# Shaping a minibinder against a DUF7723 domain-containing protein

A phenylalanine on a helix near the C-terminus stood out in the binding site of the target, a DUF7723 domain-containing protein from Eubacteriales. The site also included an exposed strand, an adjoining asparagine and several aspartates. An 86-residue minibinder was mutated against this surface by a script, with each trial made on the best design so far and compared with it. All structures and outcomes were computational predictions, untested by experiment.

Target sequence: MQLDIKDVADAADMIINGYAYTQEGKYIRILNLNRPNHAAVIYDDKIVETNMDDIENQIVLDYYLNNKQFMED

Starting binder sequence: MLKATFEFVLDNVGGKLPLEIVEEFTELTLKYGYTIVFKKPKKKEKGKEKIVARVIIQSKDGNLKEEYNVLERLKKIAKEILKKLQ

Modelled complex:
């Protein structure tokens, strides 16, 4: 899986605690680089698609909300 | 509770974040409950192909001794990995 996660990490705008955040228009795509089948999408500061559980969803959303200003730079 | 932020500038990586550094930094910082944020420049500028890693540390007792030890280990790890990429 290293080639796929290497491409995702290279394209990411921000990586927080092993989660890669990539902005695609108004959507933020999230991938767990340590478990690359765990992914989510944020829109309007809310998770709108996910294959993760509620605990992981809240964690990645909190990481985004606390650091989203760095994506705007 | 004390919150401190430390920044590492990663030179000579060609605007790409070496996955080895991401994995090693993340593993160590999560072990101690810290937060690590890697930020890539959105706009490529000549001579500005640097990536900034921010380690966010929170200490309940205000004693940063363990935190400084972790930061020194991170510096050593980064130095070793960057040598391999030269």
């Amino acid at each position: 899986m290293q080639l796929d996660i290497k491409d995702v990490a290279d394209a990411a705008d921000m990586i927080i605690n092993g989660y890669a955040y990539t902005q695609e228009g108004k959507y933020i795509r999230i991938l767990n680089l340590n478990r690359p089948n765990h992914a989510a999408v944020i829109y309007d500061d809310k998770i709108v698609e996910t294959n993760m559980d509620d605990i992981e969803n809240q964690i990645v959303l909190d990481y985004y909300l606390n650091n989203k200003q760095f994506m705007e730079d | 509770m004390l919150k401190a932020t430390f920044e590492f500038v990663l030179d000579n990586v060609g605007g790409k974040l070496p996955l080895e550094i991401v994995e090693e930094f993340t593993e160590l910082t999560l072990k101690y409950g810290y937060t690590i944020v890697f930020k890539k420049p959105k706009k490529k500028e000549k001579g500005k192909e640097k990536i900034v890693a921010r380690v966010i540390i929170q200490s309940k007792d205000g004693n940063l001794k363990e935190e400084y030890n972790v930061l020194e280990r991170l510096k050593k790890i980064a130095k070793e990995i960057l040598k391999k990429l030269q």

In the starting model, the binder's second strand paired with the target: Ile36, Phe38 and Lys40 formed backbone hydrogen bonds with target Asn17, Ile15 and Asp13, respectively. Along the binder's first helix, Leu19 lay against target Ile5 and Lys6, Val22 against target Ile15, and Thr26 and Leu30 against target Asn17. Binder Lys39 and Arg54 rested on the phenylalanine, target Phe70.

## The first helix and the paired strand

Trial 1 combined Leu30Lys with Glu45Ile, and the modelled interface deteriorated. The binder could no longer be placed reliably. Leu30 had covered target Asn17, whereas Glu45 had no stable contact, so the charge introduced at position 30 was the likelier cause, although it was not tested alone.

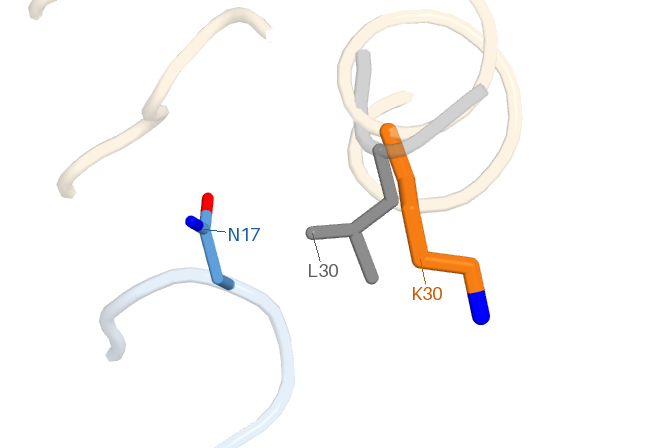
Leu30Lys beside target Asn17, with the old side chain in gray, the new one in orange and the target in blue. Dashes in these pictures mark polar contacts in a single prediction; a bond that most other predictions lack is treated as absent in the text.

In trial 2, Glu23Asp, Glu24Lys, Leu30Lys and Leu64Glu decreased predicted affinity. Again the binding mode was uncertain. Only Leu30 among the replaced residues had touched the target, which strengthened the suspicion that lysine was a poor substitute there.

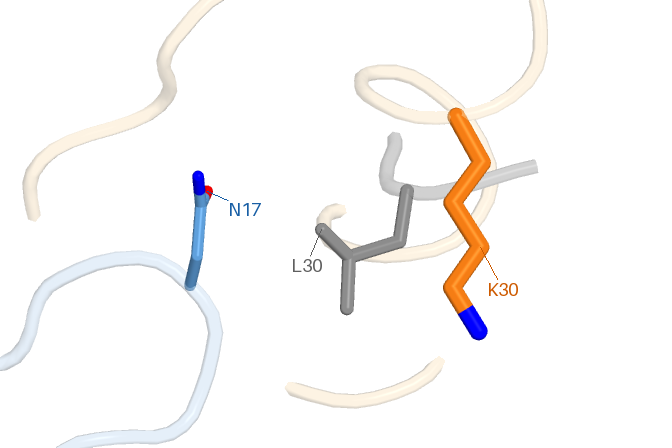
Leu30Lys and target Asn17.

Trial 3 introduced Val22Leu and Thr35Ala, and predicted affinity fell. Val22 had sat against target Ile15, while Thr35 had grazed target Ile16 and Asn17. The longer leucine may have crowded a close hydrophobic fit, but there was no dependable complex in which to check this.

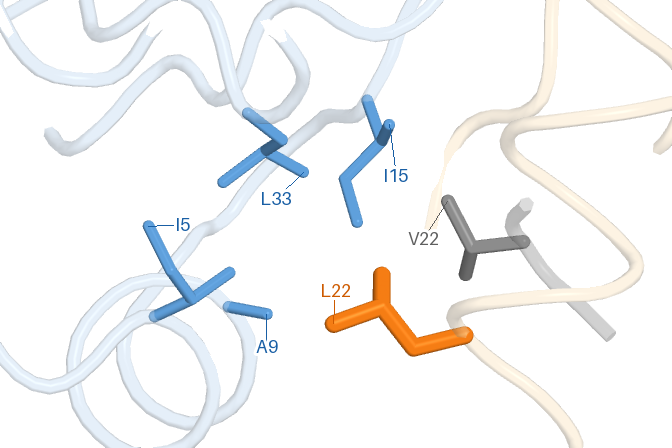
Val22Leu among target Ile5, Ala9, Ile15 and Leu33.

With Leu30Met and Phe38Val in trial 4, the modelled interface worsened, leaving the binder's position unresolved. Phe38 had met target Ile15 through both backbone and side chain. Valine suits strands well but offers much less nonpolar surface, a plausible cost that could not be separated from the change beside target Asn17.

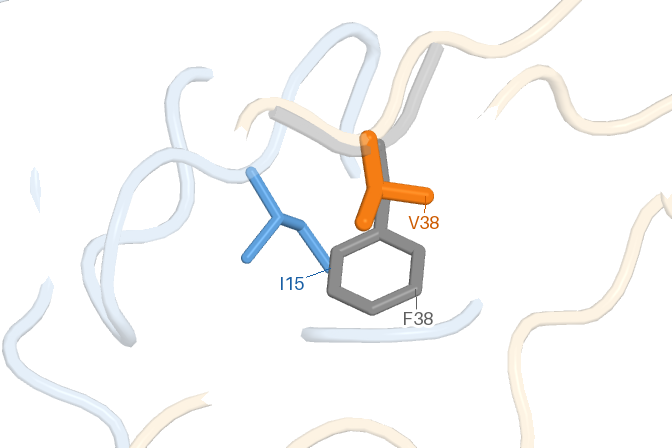
Phe38Val next to target Ile15.

Trial 5 paired Phe38Val with Lys42Ile, and predicted affinity decreased. No clear binding mode emerged. Lys42 had lain against target Asp73, where isoleucine would be a poor match, but the recurrence of Phe38Val suggested that the aromatic ring mattered.

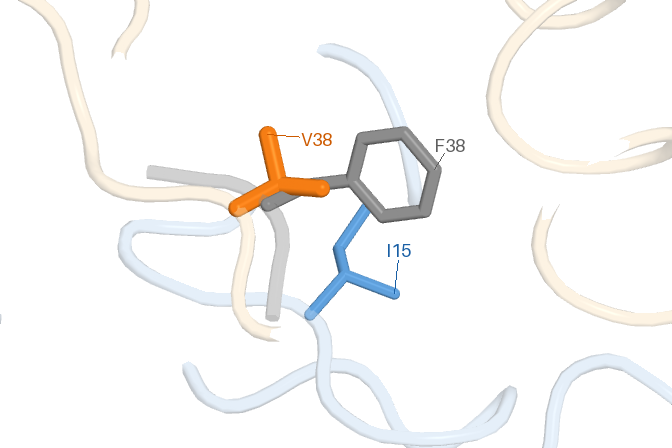
Phe38Val and target Ile15.

Val22Ile and Thr35Leu, in trial 6, made the modelled interface deteriorate. Both added bulk, near target Ile15 and near target Ile16 and Asn17, respectively. The binder's placement was too uncertain to reveal new contacts and, as in trial 3, either position could have been responsible.

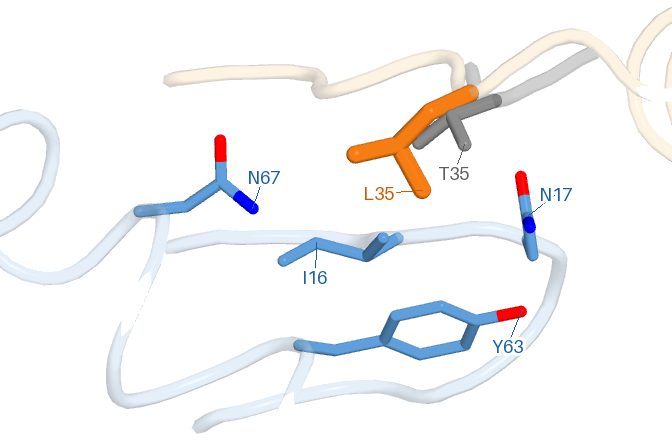
Thr35Leu with target Ile16, Asn17, Tyr63 and Asn67.

## Around target Asn17 and Phe70

Trial 7 introduced Lys3Gln and Tyr34Met, and the modelled interface improved. Position 3 had no lasting contact before or after, and Met34 only brushed target Asn17, as the tyrosine had. Binder Lys39 gained contact with target Met71, but the contacts did not clearly explain the result. Both mutations were carried forward.

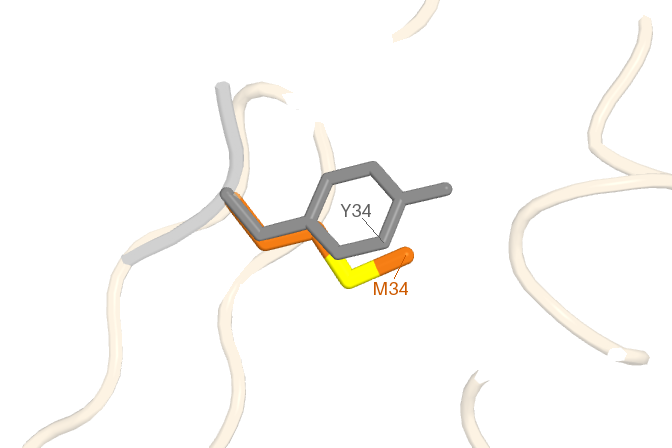
Tyr34Met, with no target residue close enough to be drawn.

In trial 8, Val37Ala alone lowered predicted affinity. Valine had touched target Met14, Ile16 and Phe70; alanine no longer reached the methionine, and binder Leu30 parted from target Asn17. A β-branched side chain probably served both to fill this hydrophobic patch and to keep the strand extended.

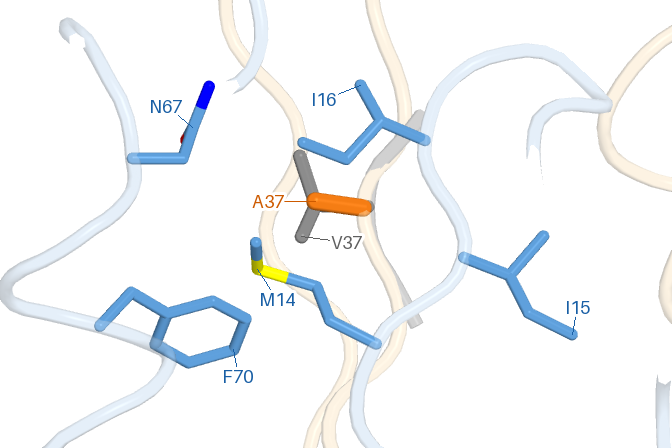
Val37Ala facing target Met14, Ile16 and Phe70.

Trial 9 tested Thr26Ser, and the modelled interface deteriorated. Threonine had rested on target Asn17, and with serine the binder had no well-defined position. Because serine keeps the hydroxyl, the missing methyl group appeared to be what mattered.

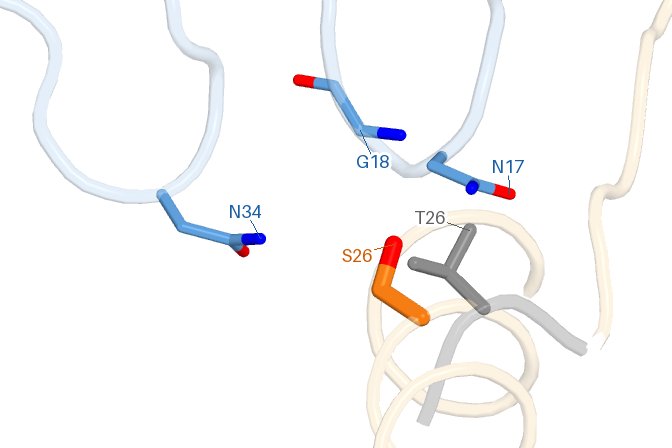
Thr26Ser near target Asn17, Gly18 and Asn34.

## The acidic rim and its neighbours

Pro41Lys, in trial 10, increased predicted affinity greatly and was retained. Proline had made no steady contact, whereas lysine formed a salt bridge with target Asp73. Target Asp10 gained a backbone hydrogen bond from binder Leu17 and a salt bridge with binder Lys40, and binder Ile56 settled on target Phe70. Binder Leu30, Val37 and Lys39 lost contact with target Asn17, Met14 and Met71, respectively. The benefit could have come from the charge or from removing proline, which constrains the backbone and lacks the amide hydrogen used in strand pairing.

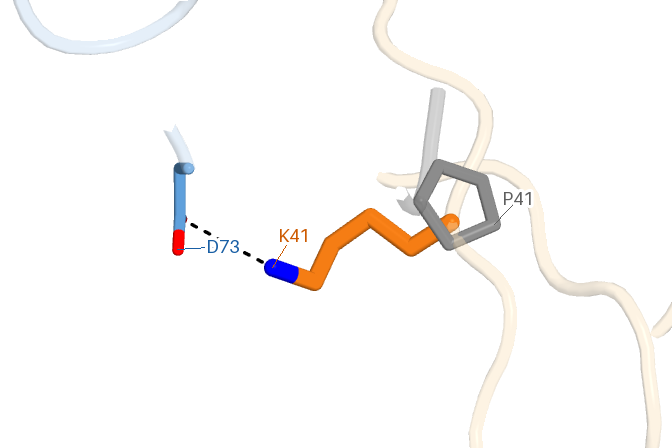
Pro41Lys and target Asp73.

Trial 11 combined Ala4Val with Lys16Arg and left predicted affinity essentially unchanged. Arginine kept the contact with target Asp10 and added a salt bridge to target Asp7, while position 4 stayed out of the interface. Exposed ion pairs often barely repay the cost of shedding water, which may have applied here. Neither mutation was kept.

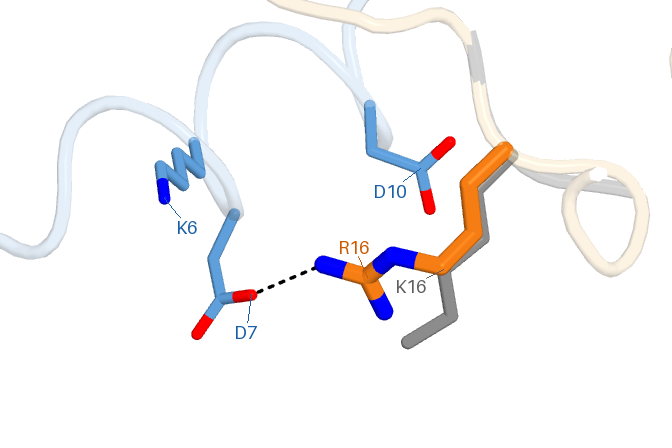
Lys16Arg beside target Lys6, Asp7 and Asp10.

In trial 12, Leu17Lys, Thr26Ser, Ile36Ser and Ile56Met caused the modelled interface to deteriorate sharply. Position 17 lost its hydrogen bond to target Asp10, binder Lys16 also left that aspartate, and position 26 released target Asn17. Ser36 preserved the strand pairing, Met56 still touched target Phe70, and binder Leu19 gained target Ala9. Thr26Ser, already unfavorable alone, probably contributed to the loss.

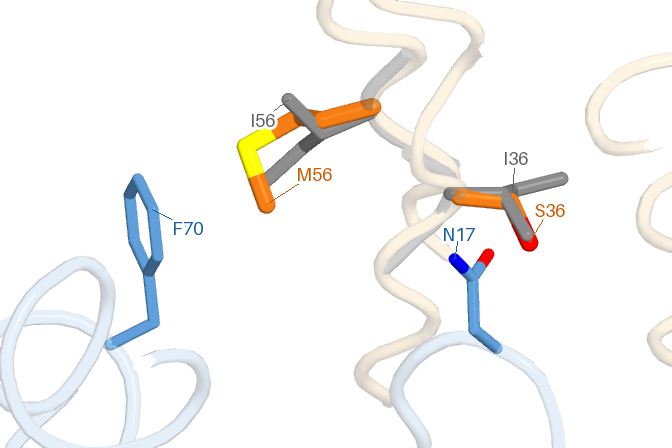
Ile36Ser and Ile56Met with target Asn17 and Phe70.

Glu23Arg and Met34Gly followed in trial 13, with a large decrease in predicted affinity. Arg23 skimmed target Ile5, Leu33 and Asn34, where glutamate had made no stable contact, and position 34 remained marginal to target Asn17. Binder Ile56 and Gln58 lost target Phe70 and Asn67, respectively, although other contacts formed, including binder Arg54 with target Phe70. Glycine may have loosened the loop, or arginine may have suited its largely nonpolar neighbours poorly.

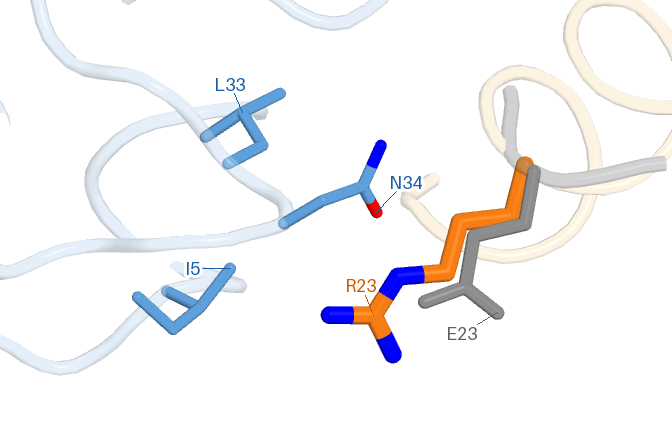
Glu23Arg near target Ile5, Leu33 and Asn34.

Trial 14 joined Met34Val to Lys39His, and the modelled interface became far worse. The local contacts explained little: His39 kept the hydrogen bond to the backbone of target Phe70 and also leaned on that residue, while Val34 still grazed target Asn17. Farther away, binder Leu17 lost its bond to target Asp10, and binder Thr29 replaced Thr26 against target Asn17, suggesting that the helix had shifted.

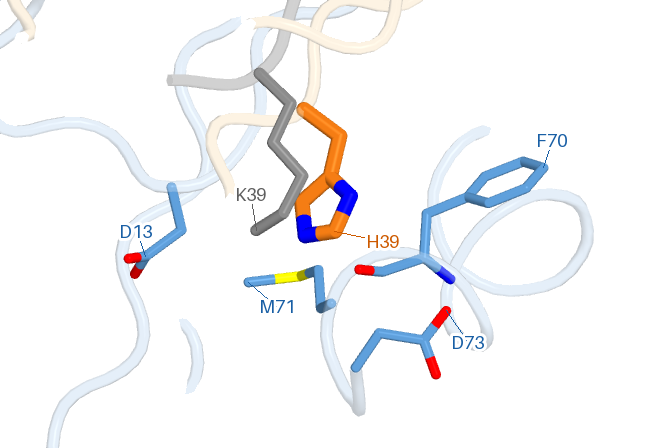
Lys39His among target Asp13, Phe70, Met71 and Asp73.

Trial 15 brought together Lys16Arg, Glu23Leu, Glu45Ile and Lys76Ser, and predicted affinity increased. Where lysine had simply touched target Asp10, Arg16 formed salt bridges with target Asp7 and Asp10. Leu23 reached target Leu33, as did binder Leu19, while positions 45 and 76 remained outside the interface. Since Lys16Arg had brought no evident gain in trial 11, the enlarged hydrophobic patch was an attractive explanation, though it was never isolated. All four mutations entered the best design so far.

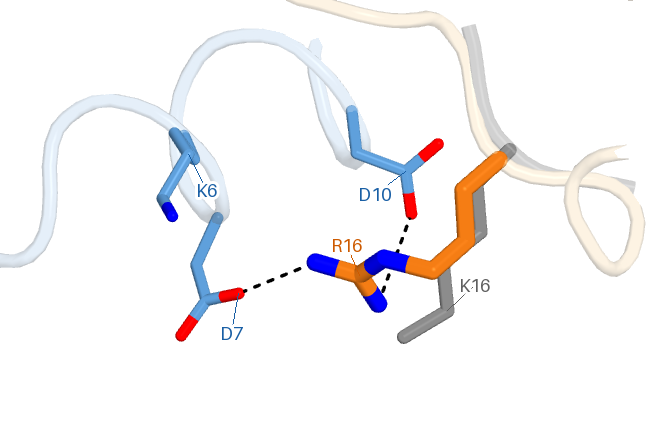
Lys16Arg with target Lys6, Asp7 and Asp10.

In trial 16, Arg16Asp, Lys40Leu, Ile56Ala and Gln58Val decreased predicted affinity steeply, and no reliable complex was obtained. Arg16 and Lys40 had both paired with target Asp10, so the mutations removed complementary charge and put a carboxylate near an acidic surface. Ile56 had covered target Phe70, and Gln58 had hydrogen-bonded to target Asn67. Any of these changes could have contributed.

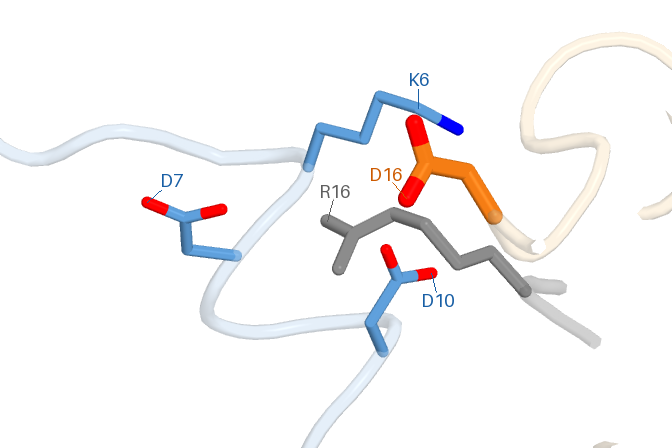
Arg16Asp beside target Lys6, Asp7 and Asp10.

## The second strand and the target's C-terminus

Trial 17 tested Lys39His by itself, and the modelled interface deteriorated. Histidine stayed against target Phe70 but lost the lysine's hydrogen bonds to the backbones of target Asp13 and Phe70; binder Leu19 also slipped from target Leu33. A long, flexible amine probably reached these carbonyls more easily than a short ring, although histidine had managed the bond to target Phe70 in trial 14.

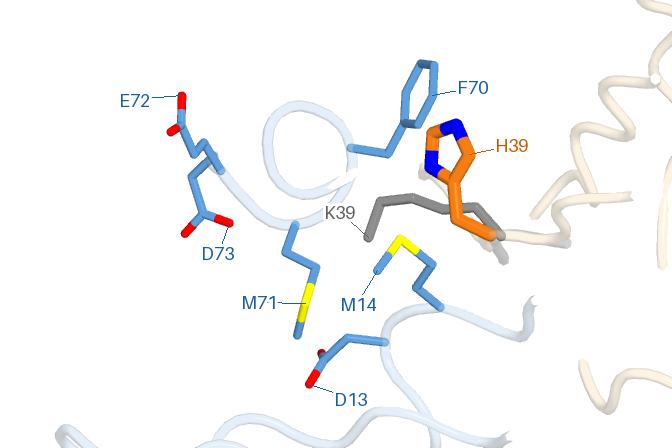
Lys39His with target Asp13, Met14 and Phe70 to Asp73.

Leu19Gln, Phe38Leu, Lys39Asn and Gln58Glu made up trial 18, in which predicted affinity dropped greatly. The polar Gln19 kept target Lys6 but lost the hydrophobic target residues Ile5 and Leu33. Asn39 made only glancing contact with target Asp13 and Phe70, and Glu58 gave up the bond to target Asn67. Leu38 preserved both kinds of contact with target Ile15. The loss plausibly reflected several changes at once.

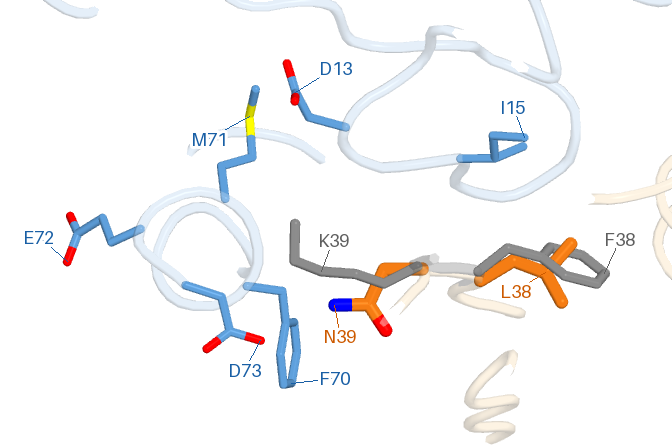
Lys39Asn and Phe38Leu near target Asp13, Ile15 and Phe70.

Trial 19 introduced Glu7Asp, Lys41Ala, Lys50Arg and Asn63Asp, and the modelled interface was about as good as before. Ala41 lost the salt bridge to target Asp73, and the other mutated positions had no steady contacts in either form. Binder Lys39 exchanged a hydrogen bond to the backbone of target Asp13 for one to that of target Glu72. The tolerance of alanine suggested that trial 10 had owed more to removing proline than to adding charge, unless the accompanying mutations compensated. None was adopted.

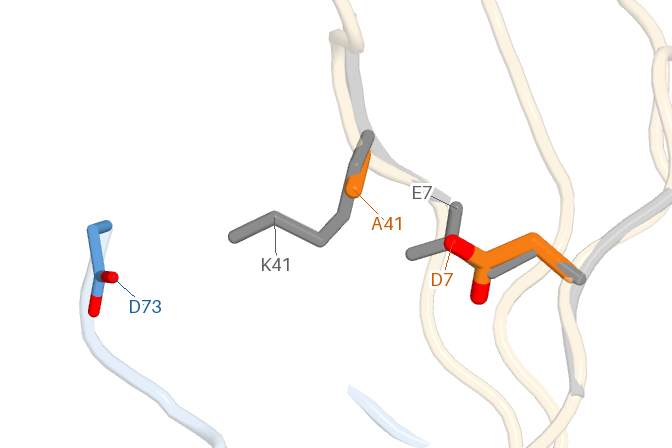
Lys41Ala and Glu7Asp, with target Asp73.

## The interface as a whole

The best design overall came from trial 15 and carried Lys3Gln, Lys16Arg, Glu23Leu, Tyr34Met, Pro41Lys, Glu45Ile and Lys76Ser. Its interface was modelled with confidence, and its predicted affinity was far above that of the starting design.

Final binder sequence: MLQATFEFVLDNVGGRLPLEIVLEFTELTLKYGMTIVFKKKKKKIKGKEKIVARVIIQSKDGNLKEEYNVLERLKSIAKEILKKLQ

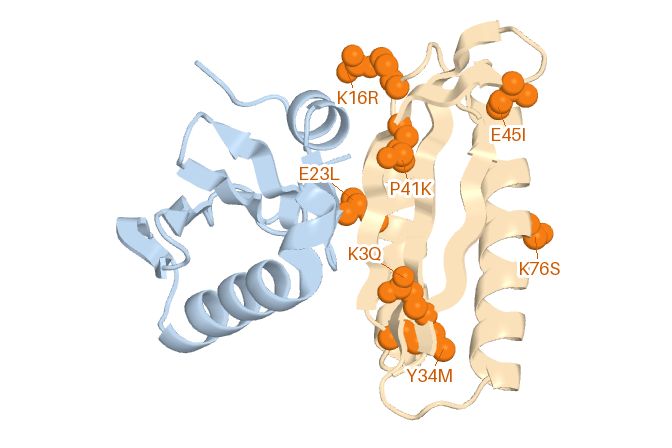
The final complex, with the target in pale blue, the binder in pale orange and side chains that differ from the start as orange spheres.

The predictions favored a binder strand that paired with target Ile15 and Asn17 through the backbones of positions 38 and 36. Along it, they preferred valine over alanine at 37, probably a large hydrophobic residue at 38, and lysine at 39 to reach the backbone around target Phe70. On the binder's helix, they favored threonine at 26 against target Asn17, and aliphatic residues at 19, 22 and 23 over target Ile5, Ile15 and Leu33. Basic residues at 16 and 40 facing target Asp10, a hydrophobic residue at 56 on target Phe70, and glutamine at 58 beside target Asn67 completed the preferred surface, although support for these came only from combined mutations.

The predictions disfavored proline at 41, serine at 26, alanine at 37 and histidine at 39. Less certainly, they also argued against lysine at 30, valine at 38, extra bulk at 22 and an acidic residue at 16. Added salt bridges at the rim were no guarantee of higher predicted affinity, which seemed to depend more on a regular strand and close-fitting side chains.